# Fitting a minibinder to a thioredoxin family protein

A surface that mixes hydrophobic side chains, charges and exposed backbone poses a chemical problem: how can a binder cover the oily parts without stripping water from polar groups and leaving them unpaired? Our target is a thioredoxin family protein from the FCB group, and our binder has 81 residues. Every structure and outcome here is a computed prediction, untested by experiment.

Target sequence: MQTLRTLSLIALAFLFTTSSAFAGTVEVEGEGTPALYVVKVHADWCGSCKALVPILDEVRETMSAEPVLFLTLDVTDADRTGQARLLAAALGIEQHLKTNNKTGLVLIINPSDKTLLETLTKENTADEMVGKIEGHIAETADEDEDMDM

Starting binder: GEEDEEEDYYFTEEDEELYLKRVKKFVKENGISERHAKYAKIVFKRIFSLLKNDPKYHKYARKLPLKIEVGPHTFWLPPLQ

This is the structural model for those sequences.
């Protein structure tokens, strides 16, 4: 039994954990994990992707305080596609990149079950995108309760 | 025994810690919000888990620079080597 030396190390670690005690929500303080993924599928050779840039810049700025993870999957060439596949796999959404290999798309995805909720394009205004994303945030919360069934 | 020789075969906790420390330093130096920093950290942790544990992705260990766009920020991490 290493009571004396262990006590020293545990005390240091315990002090670190107790200093976070009042904030049992420190890791989840305010935000927690994202409520939605909003994923642009981009390539440099894609004209629609160019049109999406100012639209998504406005959406990201408008929604900077929302619990949304905005991502870009860049498939411009083989090297970038490989990195995009790794990123998509890390988020559990590689299936959407494989079955829908078109650029100039914005994929709204539920992080809990990885389902595709909606696909947006340059035909949507920034205001329309914001409204749709806000609606999906609310629906995702309701679906989490229903999925308990 | 064989501790030092086996570290050449896999990513260690120290390697992951080093990368996460670099992300933290990048956040501080660029004034990145806590929300965006948290999301970036989640993404990188998951990528490192795949690189360490999934045979399908072992070939990407140490070869690719990691470039992640989170909100208005681009996180750029060179390979470990």
């Amino acid at each position: 039994m290493q009571t004396l030396r262990t006590l020293s190390l545990i005390a240091l670690a315990f002090l670190f954990t107790t200093s976070s005690a009042f904030a049992g929500t420190v890791e989840v303080e305010g935000e927690g994990t994202p409520a939605l993924y909003v994923v642009k599928v981009h390539a440099d050779w894609c004209g629609s992707c160019k049109a999406l840039v100012p639209i998504l810049d406005e959406v990201r700025e408008t929604m900077s305080a929302e619990p949304v993870l905005f991502l870009t999957l860049d498939v411009t060439d083989a090297d970038r596609t490989g990195q995009a596949r790794l990123l998509a796999a890390a988020l559990g959404i590689e299936q959407h990149l494989k079955t829908n290999n078109k650029t100039g798309l914005v994929l709204i995805i539920n992080p809990s079950d990885k389902t595709l909720l909606e696909t947006l394009t340059k035909e949507n205004t920034a205001d329309e995108m914001v409204g749709k994303i806000e609606g999906h945030i609310a629906e995702t919360a309701d679906e989490d309760e229903d999925m308990d069934m | 025994g064989e501790e030092d020789e086996e570290e050449d075969y896999y990513f260690t906790e120290e390697d992951e810690e080093l990368y996460l420390k670099r992300v933290k330093k990048f956040v501080k130096e660029n004034g990145i919000s806590e929300r965006h920093a948290k999301y970036a950290k989640i993404v990188f942790k998951r990528i490192f888990s795949l690189l360490k544990n999934d045979p399908k992705y072992h070939k990407y260990a140490r070869k690719l620079p990691l470039k992640i766009e989170v909100g208005p920020h681009t996180f750029w991490l060179p390979p470990l080597q």

Each round makes its swaps in the binder's running best and is compared with it.

## Helix 2 and the surface it crosses

Problem: We begin in binder helix 2. What does Tyr39→Ile do?

Solution: It outperforms the start in silico and becomes the running best. Tyrosine lies against target Pro34, Pro67, Val68 and Leu69; isoleucine keeps the prolines and trades the others for Gly32 and Thr33. The binder shifts, and its Arg35 and His36 find new hydrogen bonds to target backbone, perhaps because a smaller side chain allows closer approach.

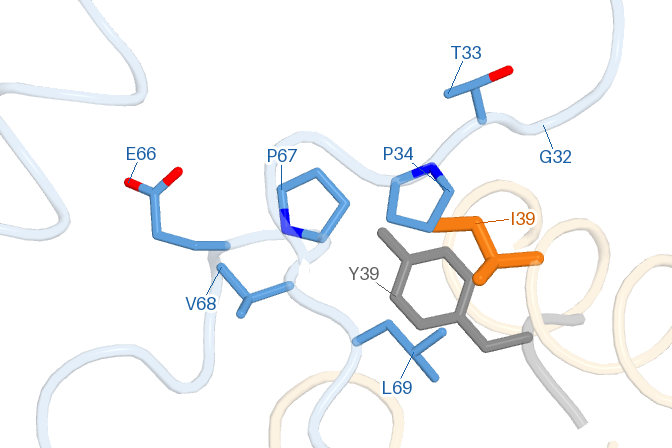
Tyr39→Ile near target Gly32, Pro34 and Pro67, with the old side chain gray, the new one orange and target residues blue. These views use one predicted model apiece and draw its polar contacts as dashes; the discussion ignores those that don't recur across predictions.

Problem: How does the longer, unbranched Ile39→Met compare?

Solution: It scores below the running best. Methionine reaches target Leu69 but leaves Thr33, and the newly gained hydrogen bonds disappear. Although other contacts form, branched isoleucine seems to seat the helix better, and it stays.

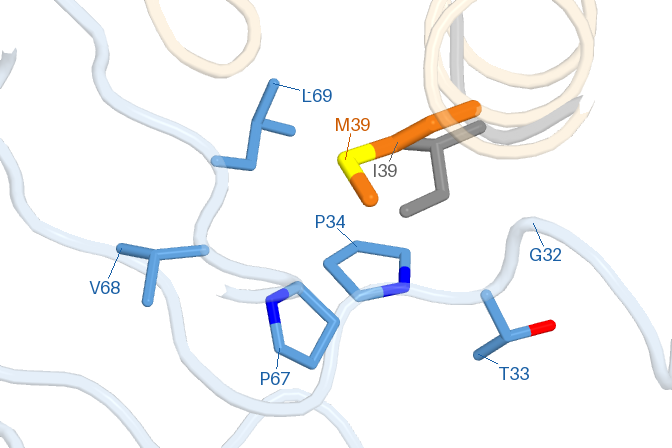
Ile39→Met beside target Gly32, Pro34, Pro67 and Leu69.

Problem: What about Ile47→Leu/His73→Val, in helix 2 and strand 2?

Solution: The pair underperforms in silico and is dropped. Leu47 adds target Ala90 to its contacts with Leu86 and Leu87, while Val73 grazes target Arg60 where histidine has no steady partner. These gains do not explain the result.

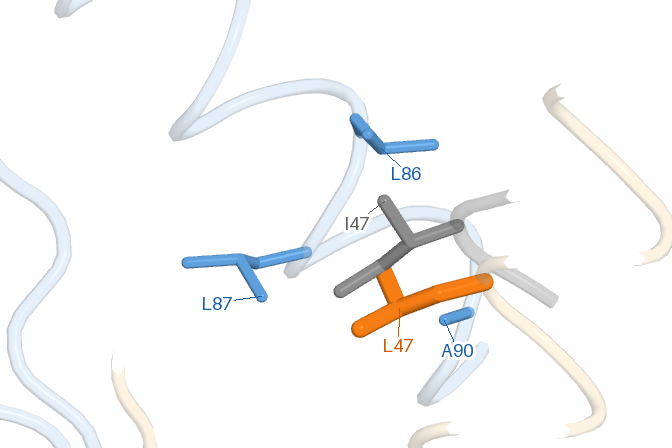
Ile47→Leu with target Leu86, Leu87 and Ala90.

Problem: Can a ring stand in for a flexible chain in helix 2, with Lys38→His?

Solution: The swap is computed to be unfavorable, so lysine stays. Both touch target Glu31 and Gly32, but histidine lacks lysine's hydrogen bond to the target's Gly30 backbone, plausibly for want of reach.

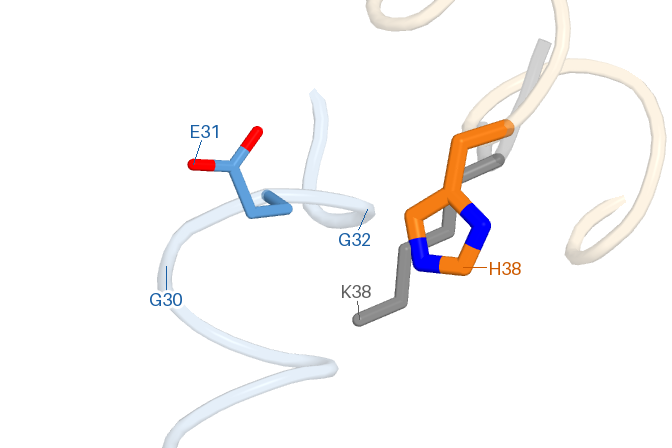
Lys38→His next to target Gly30, Glu31 and Gly32.

Problem: A turn earlier, what follows from Arg35→Val?

Solution: The variant is predicted to bind more weakly and is set aside. Valine still meets target Pro67, but its side chain cannot donate arginine's hydrogen bond to the target's Thr33 backbone, the likely cost.

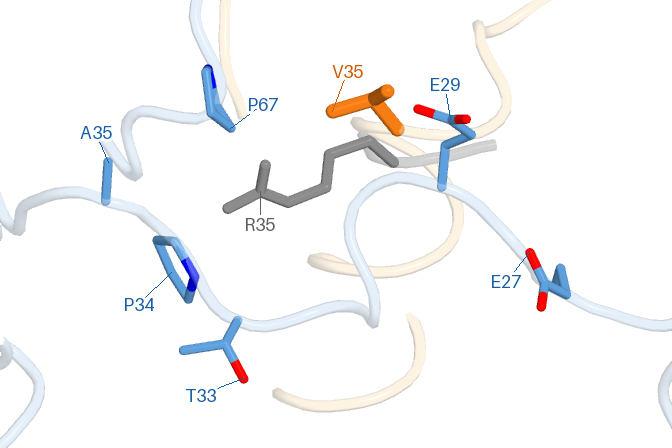
Arg35→Val near target Thr33, Pro34 and Pro67.

## Helix 3 and the following loop

Problem: How does Tyr60→Ser/Pro65→Asn, spanning this helix and loop, fare?

Solution: It scores above the running best and replaces it. Tyrosine rests on target Asp79, Gly82 and Gln83; serine instead hydrogen-bonds to the Gly82 backbone. Proline only brushes target Gln83, whereas the backbones of binder Asn65, Ser60 and Lys63 now bond to it. Less bulk and a freer backbone may both help; their effects cannot be separated.

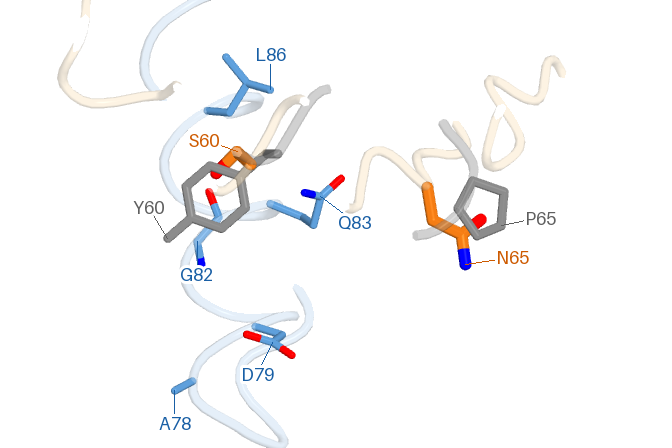
Tyr60→Ser/Pro65→Asn around target Asp79, Gly82 and Gln83.

Problem: Suppose the loop takes an aromatic ring, Leu64→Phe. What then?

Solution: It underperforms in silico, and leucine remains. Phenylalanine presses against target Gln83 and Leu86, which leucine only skims. However, binder Ser60 loses its bond to Gln83 and binder Lys63 its salt bridge to target Asp79, suggesting that the ring displaces its neighbors.

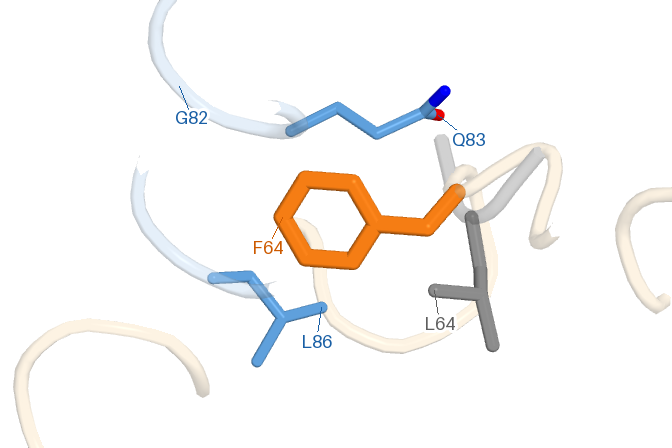
Leu64→Phe beside target Gly82, Gln83 and Leu86.

Problem: Where helix meets loop, what does Lys63→Ile/Leu64→Gly do?

Solution: It scores far below the running best and is discarded. Both new residues merely graze target Gln83, the salt bridge to target Asp79 vanishes, and the binder shifts. Lost charge and added flexibility could each contribute.

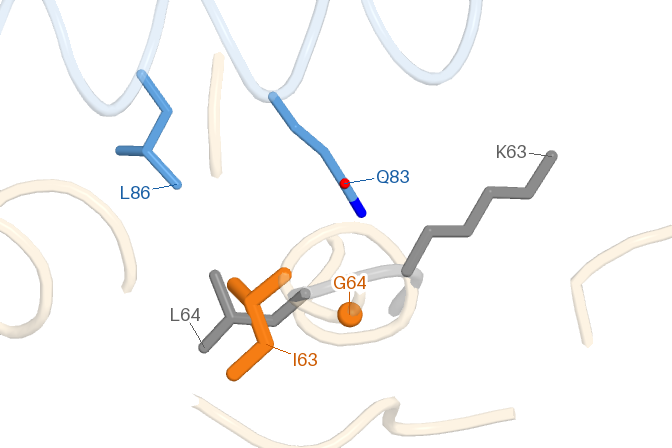
Lys63→Ile/Leu64→Gly near target Gln83 and Leu86, with the old binder laid onto the new pose.

## Along helix 2 and its neighbors

Problem: What is the effect of Ile42→Val/Leu51→Tyr, both in helix 2?

Solution: The pair is predicted to bind far more weakly and is not kept. Position 42 still touches target Gly32, and position 51 target Leu86. Elsewhere, binder Ser60 and Lys63 lose their respective links to target Gln83 and Asp79, so the harm may be indirect.

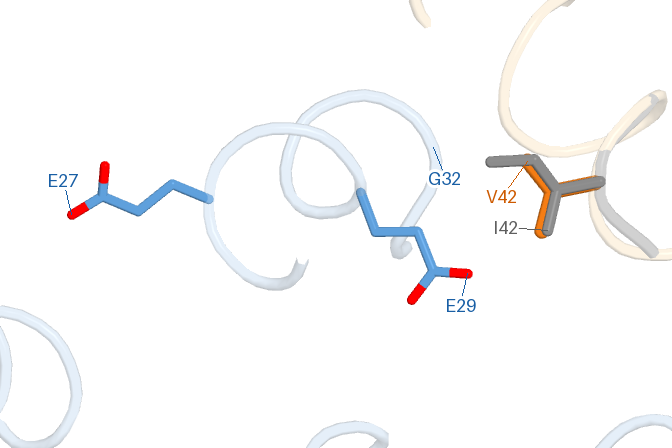
Ile42→Val with target Glu27, Glu29 and Gly32.

Problem: And Arg46→Pro/Glu69→Ser, in helix 2 and strand 1?

Solution: This is computed to be unfavorable, and neither swap stays. Proline keeps contact with target Ala90 and removes a like charge near target Lys114, but may distort the helix. Serine retains backbone pairing with target Phe70 while forfeiting the salt bridge to target Arg60. Either could be responsible.

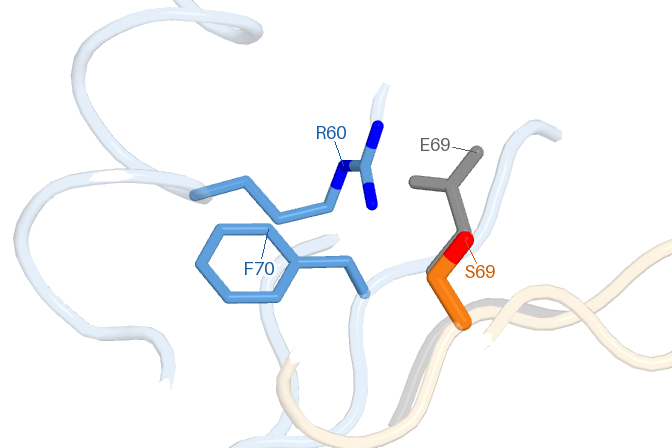
Glu69→Ser beside target Arg60 and Phe70.

Problem: How does a small polar residue, Ile39→Ser, suit helix 2?

Solution: It scores below isoleucine, which stays. Serine hydrogen-bonds to the target's Gly32 backbone but abandons its Pro34 and Pro67. Taken with tyrosine and methionine, this suggests a preference for a side chain both compact and hydrophobic.

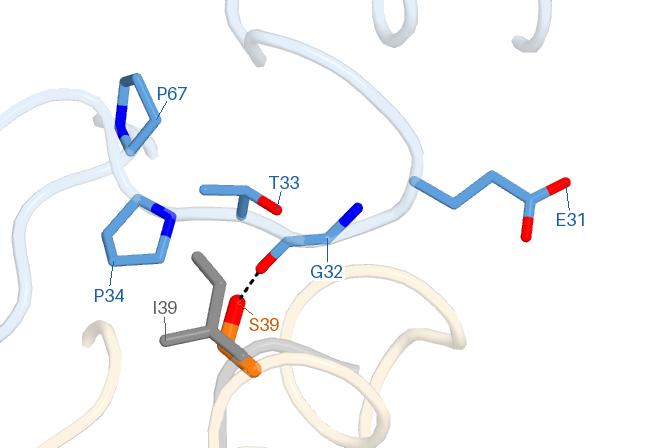
Ile39→Ser among target Gly32, Pro34 and Pro67.

Problem: Does moving a branch point in this helix, Ile42→Leu, matter?

Solution: It scores about level, and the running best stands. Leucine keeps target Gly32 and adds Glu29, while binder Lys38 loses touch with that glycine, apparently an even trade.

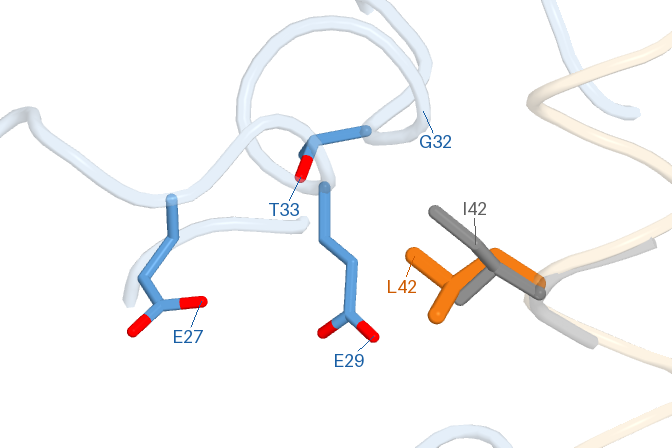
Ile42→Leu near target Glu29 and Gly32.

Problem: What comes of Leu50→Phe/Lys63→Leu, in helices 2 and 3?

Solution: The pair underperforms in silico and is dropped. Phenylalanine holds target Ala89 and Ala90 but loses Leu86. Leu63 touches target Asp79 without a salt bridge, and no longer bonds to target Gln83. Both positions give something up, so neither takes sole blame.

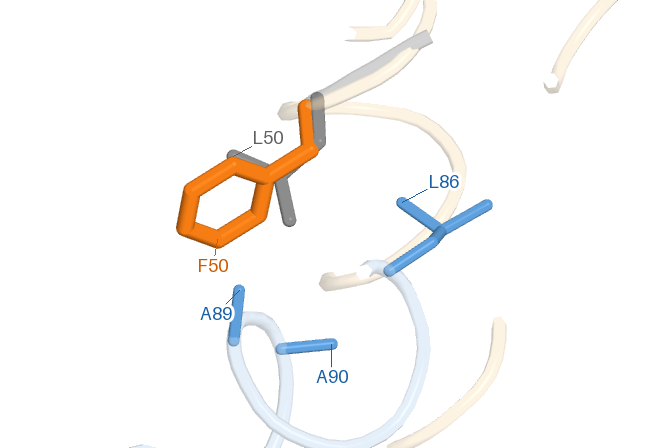
Leu50→Phe with target Leu86, Ala89 and Ala90.

## The strands and their connecting loop

Problem: Consider Leu66→Ile/Pro72→Gly, in strand 1 and the loop beyond. What do you expect?

Solution: The pair is predicted to bind more tightly and becomes the running best. Position 66 moves from target Gln83 to Leu86 and Leu87, a plausibly better match for a hydrocarbon. Glycine only brushes target Ser64, on which proline rests, and may relax the loop. Neither swap is tested alone.

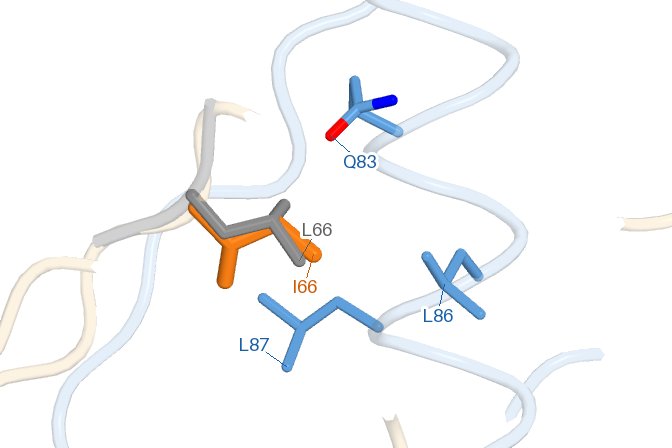
Leu66→Ile beside target Gln83, Leu86 and Leu87.

Problem: What happens when that loop gains a charge through Gly71→Lys?

Solution: It is computed to be strongly unfavorable, so glycine stays. Glycine lightly touches target Ser64 and Glu66; lysine finds no lasting partner, and binder Arg35 and Ile39 lose target Pro67. The turn may need a backbone shape that glycine adopts most easily.

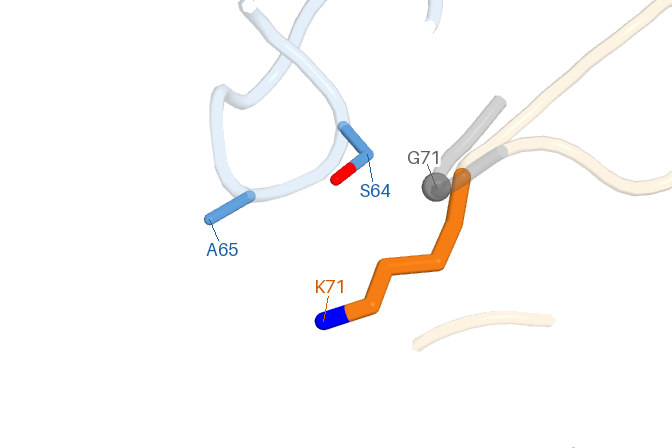
Gly71→Lys near target Ser64 and Ala65.

Problem: How about Lys63→Ser/Gly71→Ile, in helix 3 and the same loop?

Solution: It scores far below the running best and is rejected. Ser63 lets go of target Asp79 and Gln83. Ile71 pairs its backbone with target Phe70, but the binder shifts and helix 2 sheds contacts. This fits a need for lysine, glycine or both.

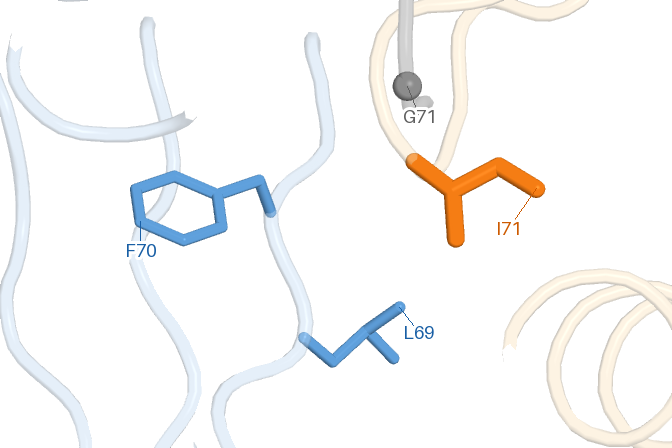
Gly71→Ile beside target Leu69 and Phe70, with the old binder laid onto the new pose.

## Helix 2 at the target's Gly32 loop

Problem: What does Lys38→Arg/Ile42→Ser do on adjacent helical turns?

Solution: Predicted binding is essentially unchanged, and the running best stands. Arginine preserves the salt bridge to target Glu31 but leaves Gly32, which serine touches as isoleucine does. Retained charge and a tolerant position 42 may explain the tie.

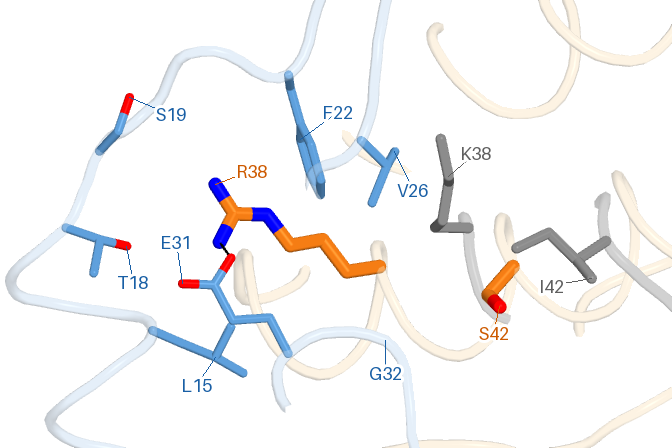
Lys38→Arg/Ile42→Ser near target Glu31 and Gly32.

## The whole interface

The best design overall carries Tyr39→Ile/Tyr60→Ser/Pro65→Asn/Leu66→Ile/Pro72→Gly. It scores far above the start, and its interface is predicted with confidence.

Final binder: GEEDEEEDYYFTEEDEELYLKRVKKFVKENGISERHAKIAKIVFKRIFSLLKNDPKYHKSARKLNIKIEVGGHTFWLPPLQ

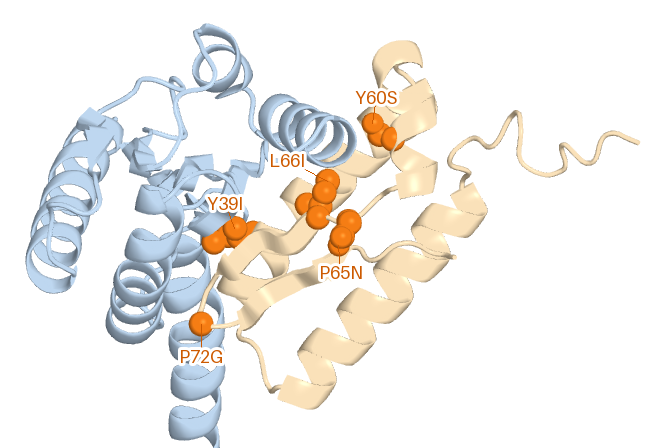
The final complex, with the target pale blue, the binder pale orange and side chains that differ from the start as orange spheres.

What does this target want? The predictions favor aliphatic side chains over its hydrophobic patches: compact, branched binder Ile39 against target Pro34 and Pro67, and binder Ile47, Leu50, Leu51, Ile66 and Ile68 around target Leu86 and Leu87.

They also favor polar partners alongside. Binder Arg35 bonds to target backbone, positive residues at binder positions 38 and 63 face target Glu31 and Asp79, and binder Glu69 meets target Arg60 while pairing with Phe70. Binder Ser60 and Asn65, favored as a pair, offer backbone to target Gln83.

Binder position 42 appears more forgiving. The predictions argue against long or small polar residues at 39, an aromatic ring at 64, giving up Arg35 or the salt bridges, and replacing Gly71.